Target, UPF0551 protein C8orf38 (mitochondrial) from Lygus hesperus: MILLRNFHLVPSRTCRSFSARSSPSPADYCINLVKQYDYENFLCTLLLPGNLRRAAFCIRAFNIEVSLIGDKITEENIGLMRYKWWNEALGGIYNEKSALKHPVVLELNKVIKEHKLLKRQFTRLITARSNSIPKTGFKTMTDMEAYAEESTSPVYYLILQAAGTNVLNVPTYL

Starting nanobody, numbered sequentially rather than by an antibody scheme: EVQLVESGGGLVQAGGSLRLSCVASGINIGLNGMAWYRQPPGNERDWVATIFELWTDYADSVKGRFTVSRDNAKNTLYLQMNSLEPEDTATYYCWDSFGNIWGQGTLVTVSS

Backbone model:
């Protein structure tokens, strides 16, 4: 805890300017998203060293944004258009066009450039969800296993790549 | 079908304030990224402000003077413009980033 939370403070701090309330930075937005929707991985990610921690929060925030499309958008055609939007946002980053003004996209632009992350891994995360749009469940165990692999392993590979490790054919041990 | 309709433009003196509205239909602006752009006379369209959920960002030229917001119950995007300067004179457009849909624009003229 932060002893400031127990502090009875106060009218004197209300004299400070609160007019400078702005949105969090793209990096902080990513941290808050992971904290809100994936608290266990938020805690695990805090244990990573500095630049890797920032990259990991960004990668996990991207995965959360893509995974939430199915939860927030009930019409299939609208969901498919949102997945297309994310693919276009990635394309803009990798083709060095102007980045879309979205906090996760802005952060991805920095993290991808710094760590030279593979586009394919982000695309796999999107495709896994767009292919599962018929929400009737999985027809076979093989289909369910493919979804689990494609919705999980690319996050792991991206984080390892940001750590500078050769991630080719590394099996998931998470 | 997505439609965006801007309003609230007009003539205002330098130092004045103006509030633009963009009423959306066919989309839920609470789920979309929305933005304001402006096109000064004879110039290209410039980015002004963006809002995704509660996250906002602004062009350097308008930071501290302009505030983007929305009312999800009215499906309406707002741009509060304060301390207006003659260089703010432009047609202001609402944009839906998800569908790449533009409104028809509302003219703001700032007199010196």
């Amino acid at each position: 805890m932060i002893l400031l939370r127990n502090f009875h403070l106060v009218p004197s701090r209300t004299c400070r300017s609160f007019s400078a309330r702005s949105s969090p930075s793209p990096a902080d937005y990513c941290i808050n998203l992971v904290k809100q929707y994936d608290y266990e991985n938020f805690l695990c990610t805090l244990l990573l060293p500095g630049n890797l921690r920032r990259a990991a929060f960004c990668i996990r925030a991207f995965n959360i944004e893509v995974s939430l499309i199915g939860d927030k958008i009930t019409e299939e055609n609208i969901g498919l258009m949102r997945y297309k939007w994310w693919n276009e946002a990635l394309g803009g980053i990798y083709n060095e066009k102007s980045a879309l003004k979205h906090p996760v996209v802005l952060e991805l632009n920095k993290v991808i450039k710094e760590h030279k992350l593979l586009k394919r891994q982000f695309t796999r995360l999107i495709t896994a969800r767009s292919n599962s749009i018929p929400k009737t469940g999985f027809k076979t165990m093989t289909d369910m296993e493919a979804y689990a692999e494609e919705s999980t392993s690319p996050v792991y590979y991206l984080i390892l790549q940001a750590a500078g490790t050769n991630v080719l054919n590394v099996p998931t041990y998470l | 079908e997505v439609q965006l309709v801007e309003s609230g433009g007009g003539l205002v003196q330098a130092g004045g304030s103006l509030r633009l509205s963009c009423v959306a239909s066919g989309i839920n602006i609470g789920l979309n990224g929305m933005a304001w752009y402006r096109q000064p006379p004879g110039n290209e369209r410039d980015w002004v402000a963006t809002i995704f959920e509660l996250w906002t960002d602004y062009a350097d030229s308008v930071k501290g003077r302009f505030t983007v917001s929305r009312d999800n119950a009215k499906n309406t995007l707002y741009l509060q413009m304060n301390s207006l300067e003659p260089e703010d004179t432009a047609t202001y457009y609402c944009w839906d980033s998800f569908g790449n849909i533009w409104g028809q624009g509302t003219l703001v003229t700032v007199s010196s």

Every structure and binding outcome here is a computed prediction, not a measurement.

## Design 1: W55I

Q: Is W55I, in the binder's CDR2, predicted to favour binding or disfavour it?

A: It strongly disfavours it. Trp55 lies against the target's Ser23, Pro24, Tyr29, Lys101, His102, Pro103 and Leu106, and hydrogen-bonds to the Pro24 backbone. The variant cannot be placed reliably, perhaps because isoleucine lacks a broad ring to cover this patch. The starting design remains the incumbent, the best so far.

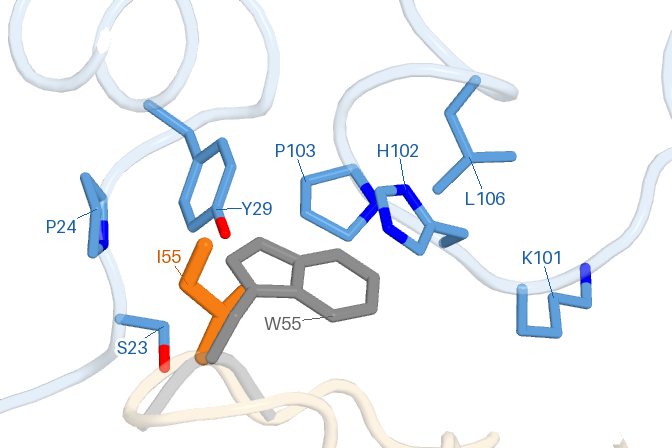
W55I overlaid on the earlier pose near target Pro24, Tyr29 and Pro103, with the old side chain gray, the new one orange and target residues blue. These views use one predicted model apiece and draw its polar contacts as dashes; the text counts only contacts that most of the models share.

## Design 2: F52M

Q: What does F52M, in CDR2, do to predicted affinity?

A: It lowers it sharply, so the incumbent stays. Phe52 rests against target Lys101 and His102, whereas methionine meets His102 and Pro103. The pose shifts, and binder Thr50 loses Lys101. A flexible chain may brace this site less well than a ring.

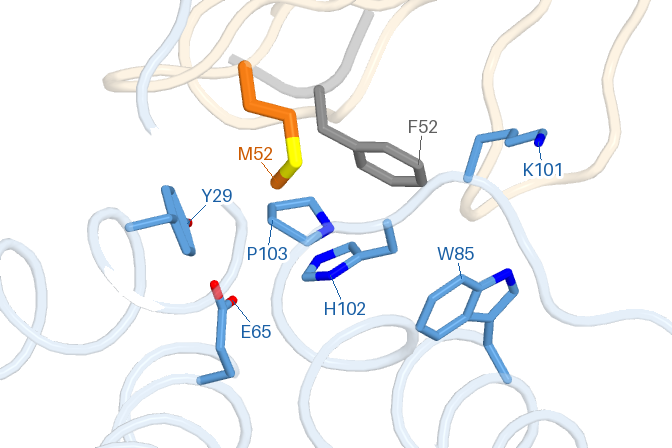
F52M with target Lys101, His102 and Pro103.

## Design 3: W55Y

Q: Say we engineer W55Y into the binder. Gain, loss or no real change in modelled binding?

A: Gain, making this the incumbent. Tyr55 covers less than tryptophan, touching target Pro26, Tyr29 and Pro103, but binder Leu31 now reaches target Lys72 and binder Phe98 reaches His102. A smaller aromatic ring may let the other loops settle closer.

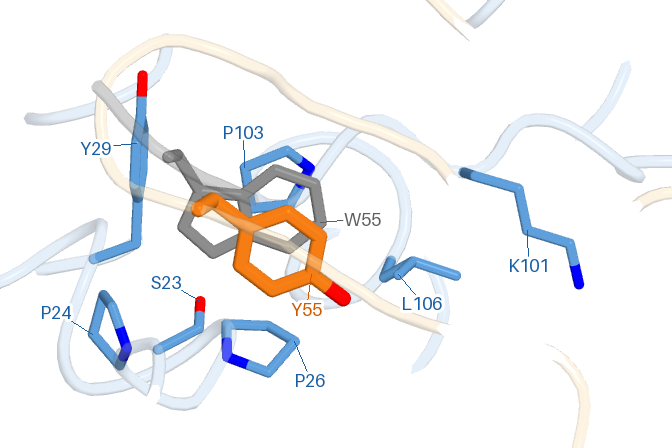
W55Y with target Pro26, Tyr29 and Pro103.

## Design 4: F52Y

Q: Is F52Y worth making?

A: Not for binding, as no change is expected. Both rings contact target Lys101, His102 and Pro103, and the hydroxyl seems to add nothing. Phe52 stays.

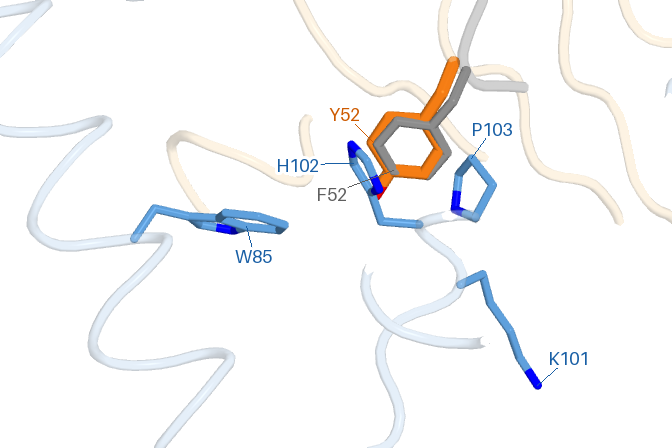
F52Y with target Lys101, His102 and Pro103.

## Design 5: L54E

Q: What is the call on L54E, in CDR2: keep, cut or indifferent?

A: Keep; predicted binding improves, and this becomes the incumbent. Leu54 only grazes target Ser23 and Pro24, while glutamate settles against Pro24 and Tyr29. No salt bridge appears, so fit is a likelier reason than charge.

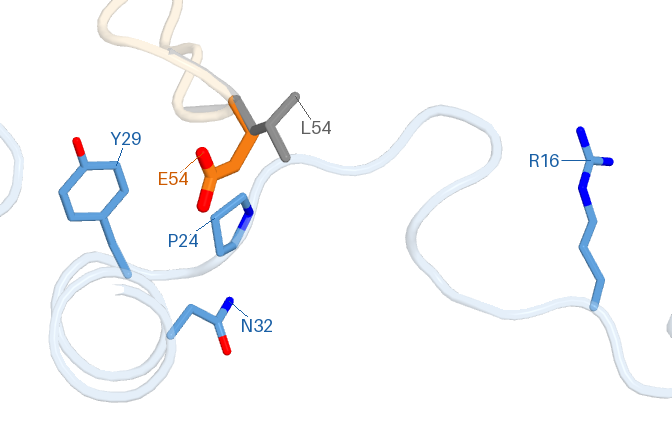
L54E with target Pro24 and Tyr29.

## Design 6: F52E

Q: Should we expect F52E to favour binding or disfavour it?

A: Disfavour it, heavily. Glutamate retains the ring's contacts with target His102 and Pro103 and trades Lys101 for Tyr29, but lands near target Glu65. Repulsion between the two acids probably compounds the loss of the ring. The incumbent stands.

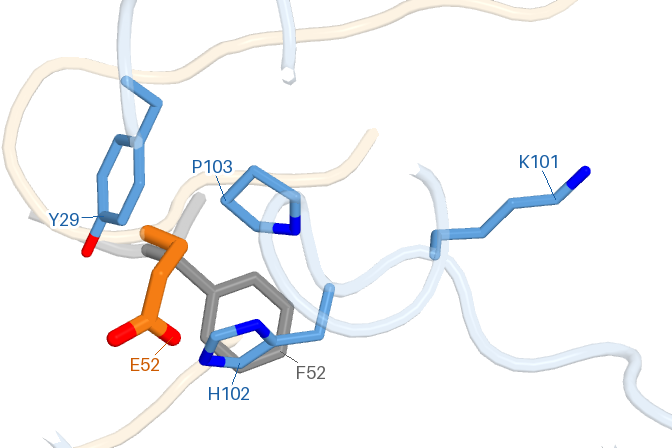
F52E with target Tyr29, His102 and Pro103.

## Design 7: G33L

Q: How does computed affinity respond to G33L, in CDR1?

A: It rises, giving a new incumbent. Glycine has no steady contact, whereas leucine reaches target Trp85 and His102. Binder Ser97 gains a hydrogen bond to Trp85, and binder Phe52 swaps Lys101 for Tyr29. Binder Leu31 loses Lys72, and binder Tyr55 loses Tyr29. The benefit could come from the added contacts or from a steadier loop once glycine is gone.

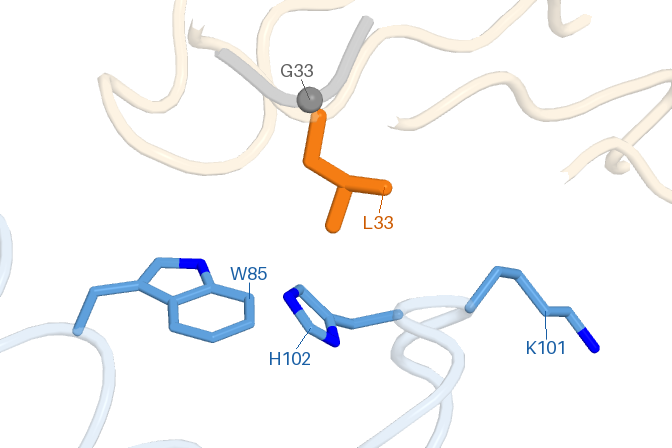
G33L with target Trp85 and His102.

## Design 8: E54Q

Q: Suppose we introduce E54Q. Is the prediction gain, loss or no real change?

A: No real change. Glutamine touches target Pro24 and Tyr29 just as glutamate does, suggesting that the charge is dispensable. The incumbent keeps Glu54.

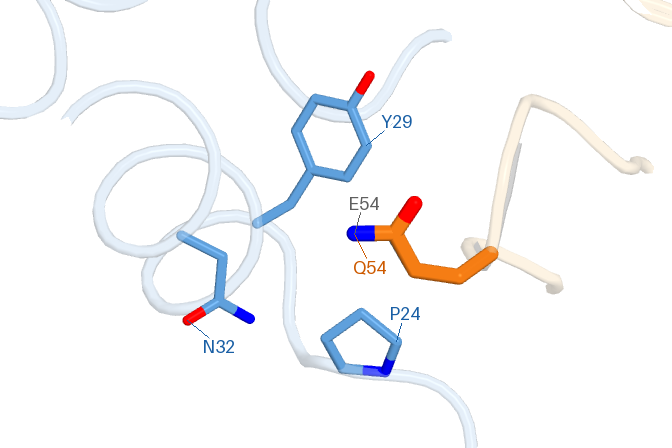
E54Q with target Pro24 and Tyr29.

## Design 9: T56R

Q: How about T56R, in CDR2: worth it?

A: Not for binding, which is predicted to hold level. Either residue hydrogen-bonds to target Ser23 through its backbone, so the side chain probably matters little. Binder Tyr55 regains target Tyr29 without evident benefit, and Thr56 stays.

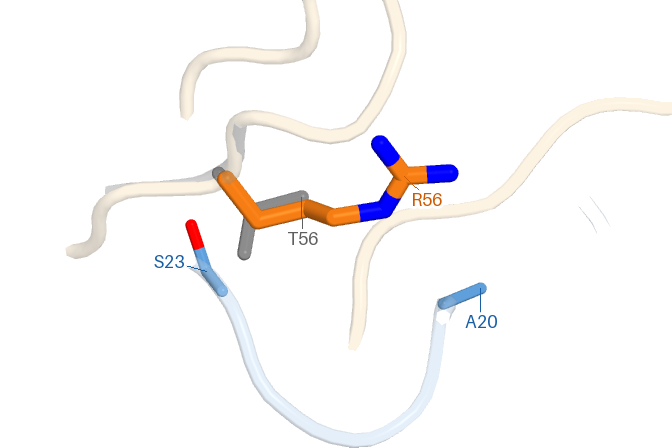
T56R with target Ala20 and Ser23.

## Design 10: S97G

Q: Keep, cut or indifferent on S97G, in CDR3?

A: Indifferent; modelled binding is flat, so Ser97 remains. Glycine preserves the backbone hydrogen bond to target Trp85 but loses the side-chain one. Binder Leu31 also loses its backbone bond to target Arg82. Neither lost bond appears essential.

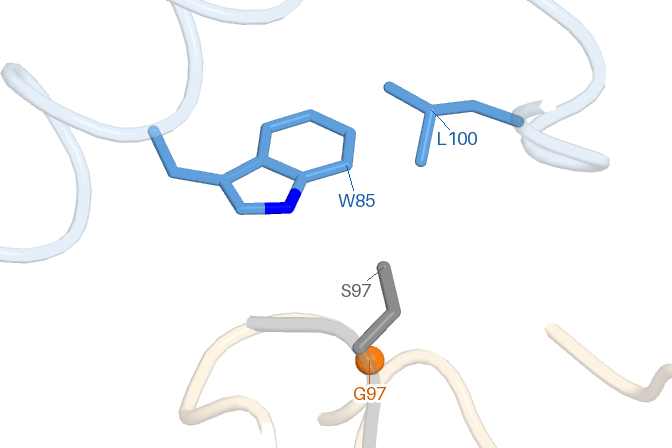
S97G with target Trp85 and Leu100.

## Design 11: L33S

Q: Does the prediction for L33S favour binding or disfavour it?

A: Neither, it seems. Serine gives up leucine's contact with target Trp85 and only brushes His102. Binder Leu31 regains Lys72, while binder Glu53 loses Tyr29. Since so small a residue suffices, the earlier gain may owe more to replacing glycine than to leucine's bulk. Leu33 is retained.

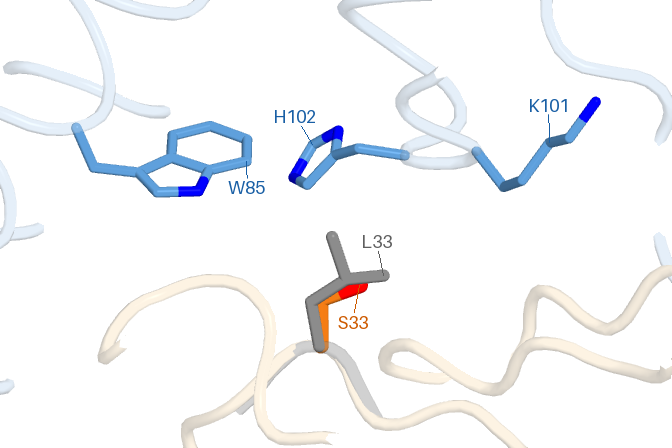
L33S with target Trp85 and His102.

## Design 12: L31I

Q: What does L31I, in CDR1, do to expected affinity?

A: Nothing meaningful. Both isomers hydrogen-bond to target Arg82 through the backbone, an interaction that the different branching leaves intact. The incumbent is unchanged.

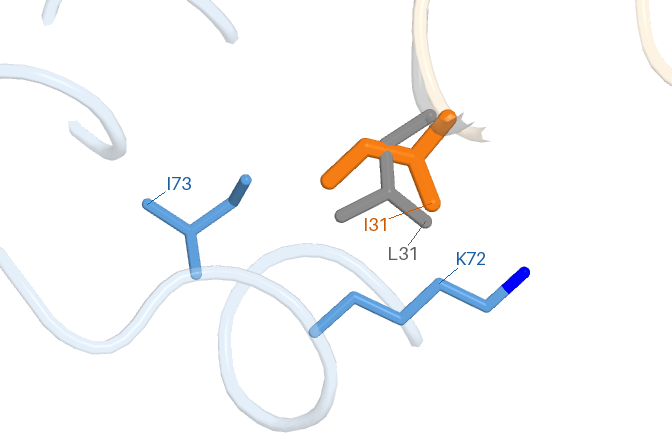
L31I with target Lys72 and Ile73.

## Design 13: E54I

Q: Say we build in E54I. Gain, loss or no real change in computed binding?

A: No real change, and Glu54 stays. Isoleucine maintains the contacts with target Pro24 and Tyr29, and binder Tyr55 picks up Tyr29 too. Polarity seems unnecessary here, so leucine's weaker showing may reflect its shape.

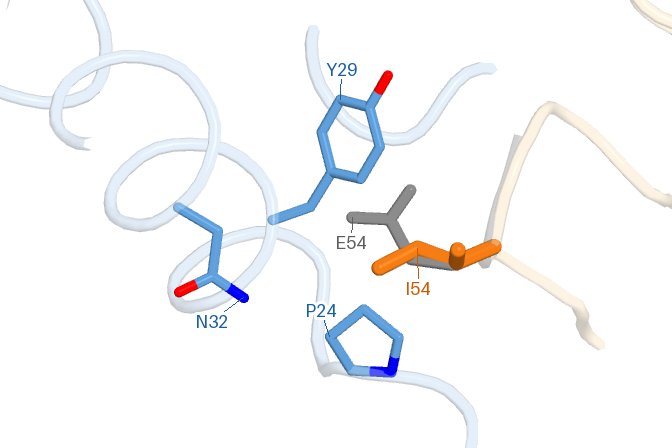
E54I with target Pro24 and Tyr29.

## Design 14: F98D

Q: Is F98D, in CDR3, worth trying?

A: Probably not; binding is predicted to fall steeply. Phe98 nestles against target Arg82, Trp85 and His102, all of which offer flat faces to a ring. Aspartate might in principle pair with the arginine, but the variant yields no dependable pose. The incumbent holds.

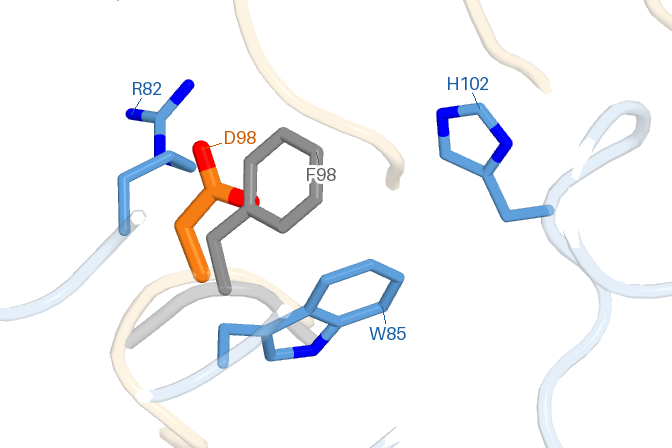
F98D overlaid on the earlier pose, with target Arg82, Trp85 and His102.

## Design 15: F52D

Q: Your call on F52D: keep, cut or indifferent?

A: Cut; predicted binding is far worse. In the incumbent, Phe52 sits among target Tyr29, Glu65, His102 and Pro103. With aspartate, the binder's position becomes uncertain. A short acid probably leaves the site unfilled and may also repel Glu65.

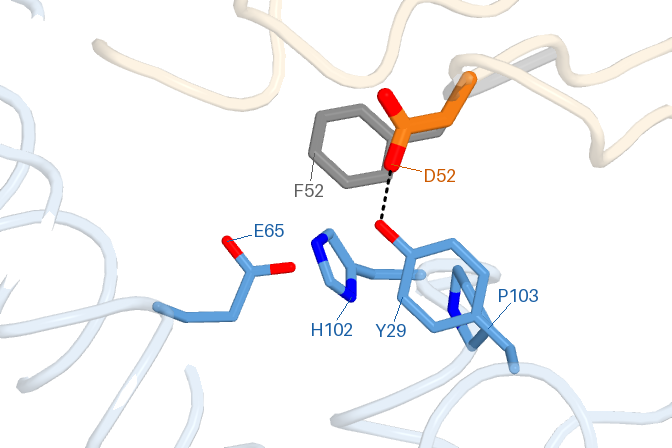
F52D with target Tyr29, Glu65, His102 and Pro103.

## Design 16: F98L

Q: Is F98L expected to favour binding or disfavour it?

A: It disfavours it by a wide margin, so Phe98 stays. The ring's contacts with target Arg82, Trp85 and His102 give way to a complex that cannot be modelled with confidence. Leucine is hydrophobic too, which suggests that this site needs the ring's size or flat shape.

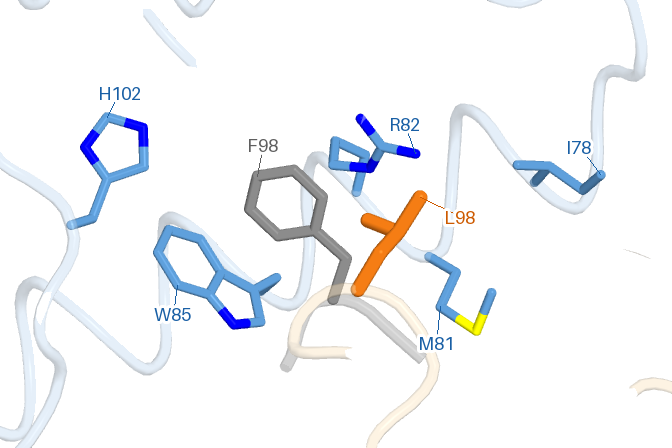
F98L overlaid on the earlier pose, with target Arg82, Trp85 and His102.

## Design 17: E54D

Q: What happens to predicted affinity with E54D?

A: It holds steady, and Glu54 remains. The shorter aspartate keeps target Pro24 but no longer reaches Tyr29. Binder Tyr55 takes up that contact, possibly compensating.

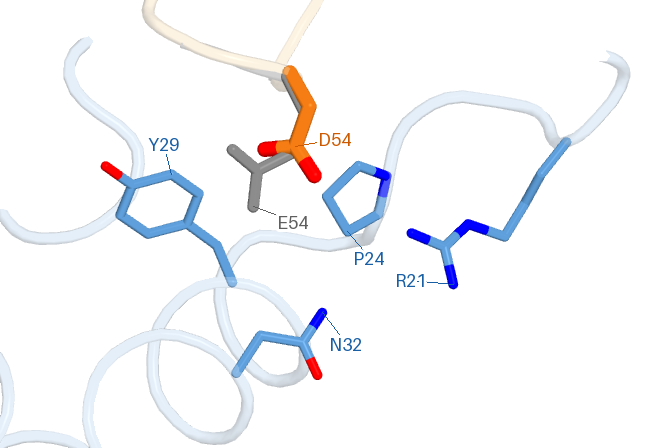
E54D with target Pro24 and Tyr29.

## What the target wants

The best design overall carries G33L, L54E and W55Y. It is predicted to bind far better than the start, with a confidently modelled interface.

Final sequence: EVQLVESGGGLVQAGGSLRLSCVASGINIGLNLMAWYRQPPGNERDWVATIFEEYTDYADSVKGRFTVSRDNAKNTLYLQMNSLEPEDTATYYCWDSFGNIWGQGTLVTVSS

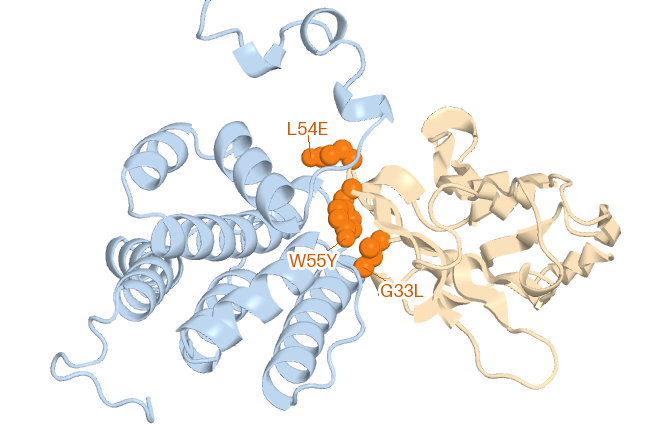
The final complex, target pale blue and binder pale orange, with side chains that differ from the start as orange spheres.

The predictions favour three aromatic anchors on the binder. Position 52 takes phenylalanine or tyrosine beside target His102 and Pro103. Position 55 does best with tyrosine, against target Pro26, Pro103 and Leu106. Position 98 favours phenylalanine, against target Arg82, Trp85 and His102.

Around these anchors, the models allow more freedom. Binder position 33 prefers leucine to glycine, and serine does about as well as leucine. Position 54, by target Pro24, prefers glutamate to leucine, with glutamine, isoleucine and aspartate matching glutamate. Positions 31, 56 and 97 make backbone hydrogen bonds and each tolerates the one substitution tried.

The final model also has a salt bridge from binder Glu53 to target Lys72, a hydrogen bond from binder Asn32 to target Arg82, and binder Trp47 and Thr50 against target Lys101, though no edit tests these positions.

Above all, the predictions argue against giving up an anchor's ring: avoid methionine or an acid at binder position 52, isoleucine at 55, and aspartate or leucine at 98.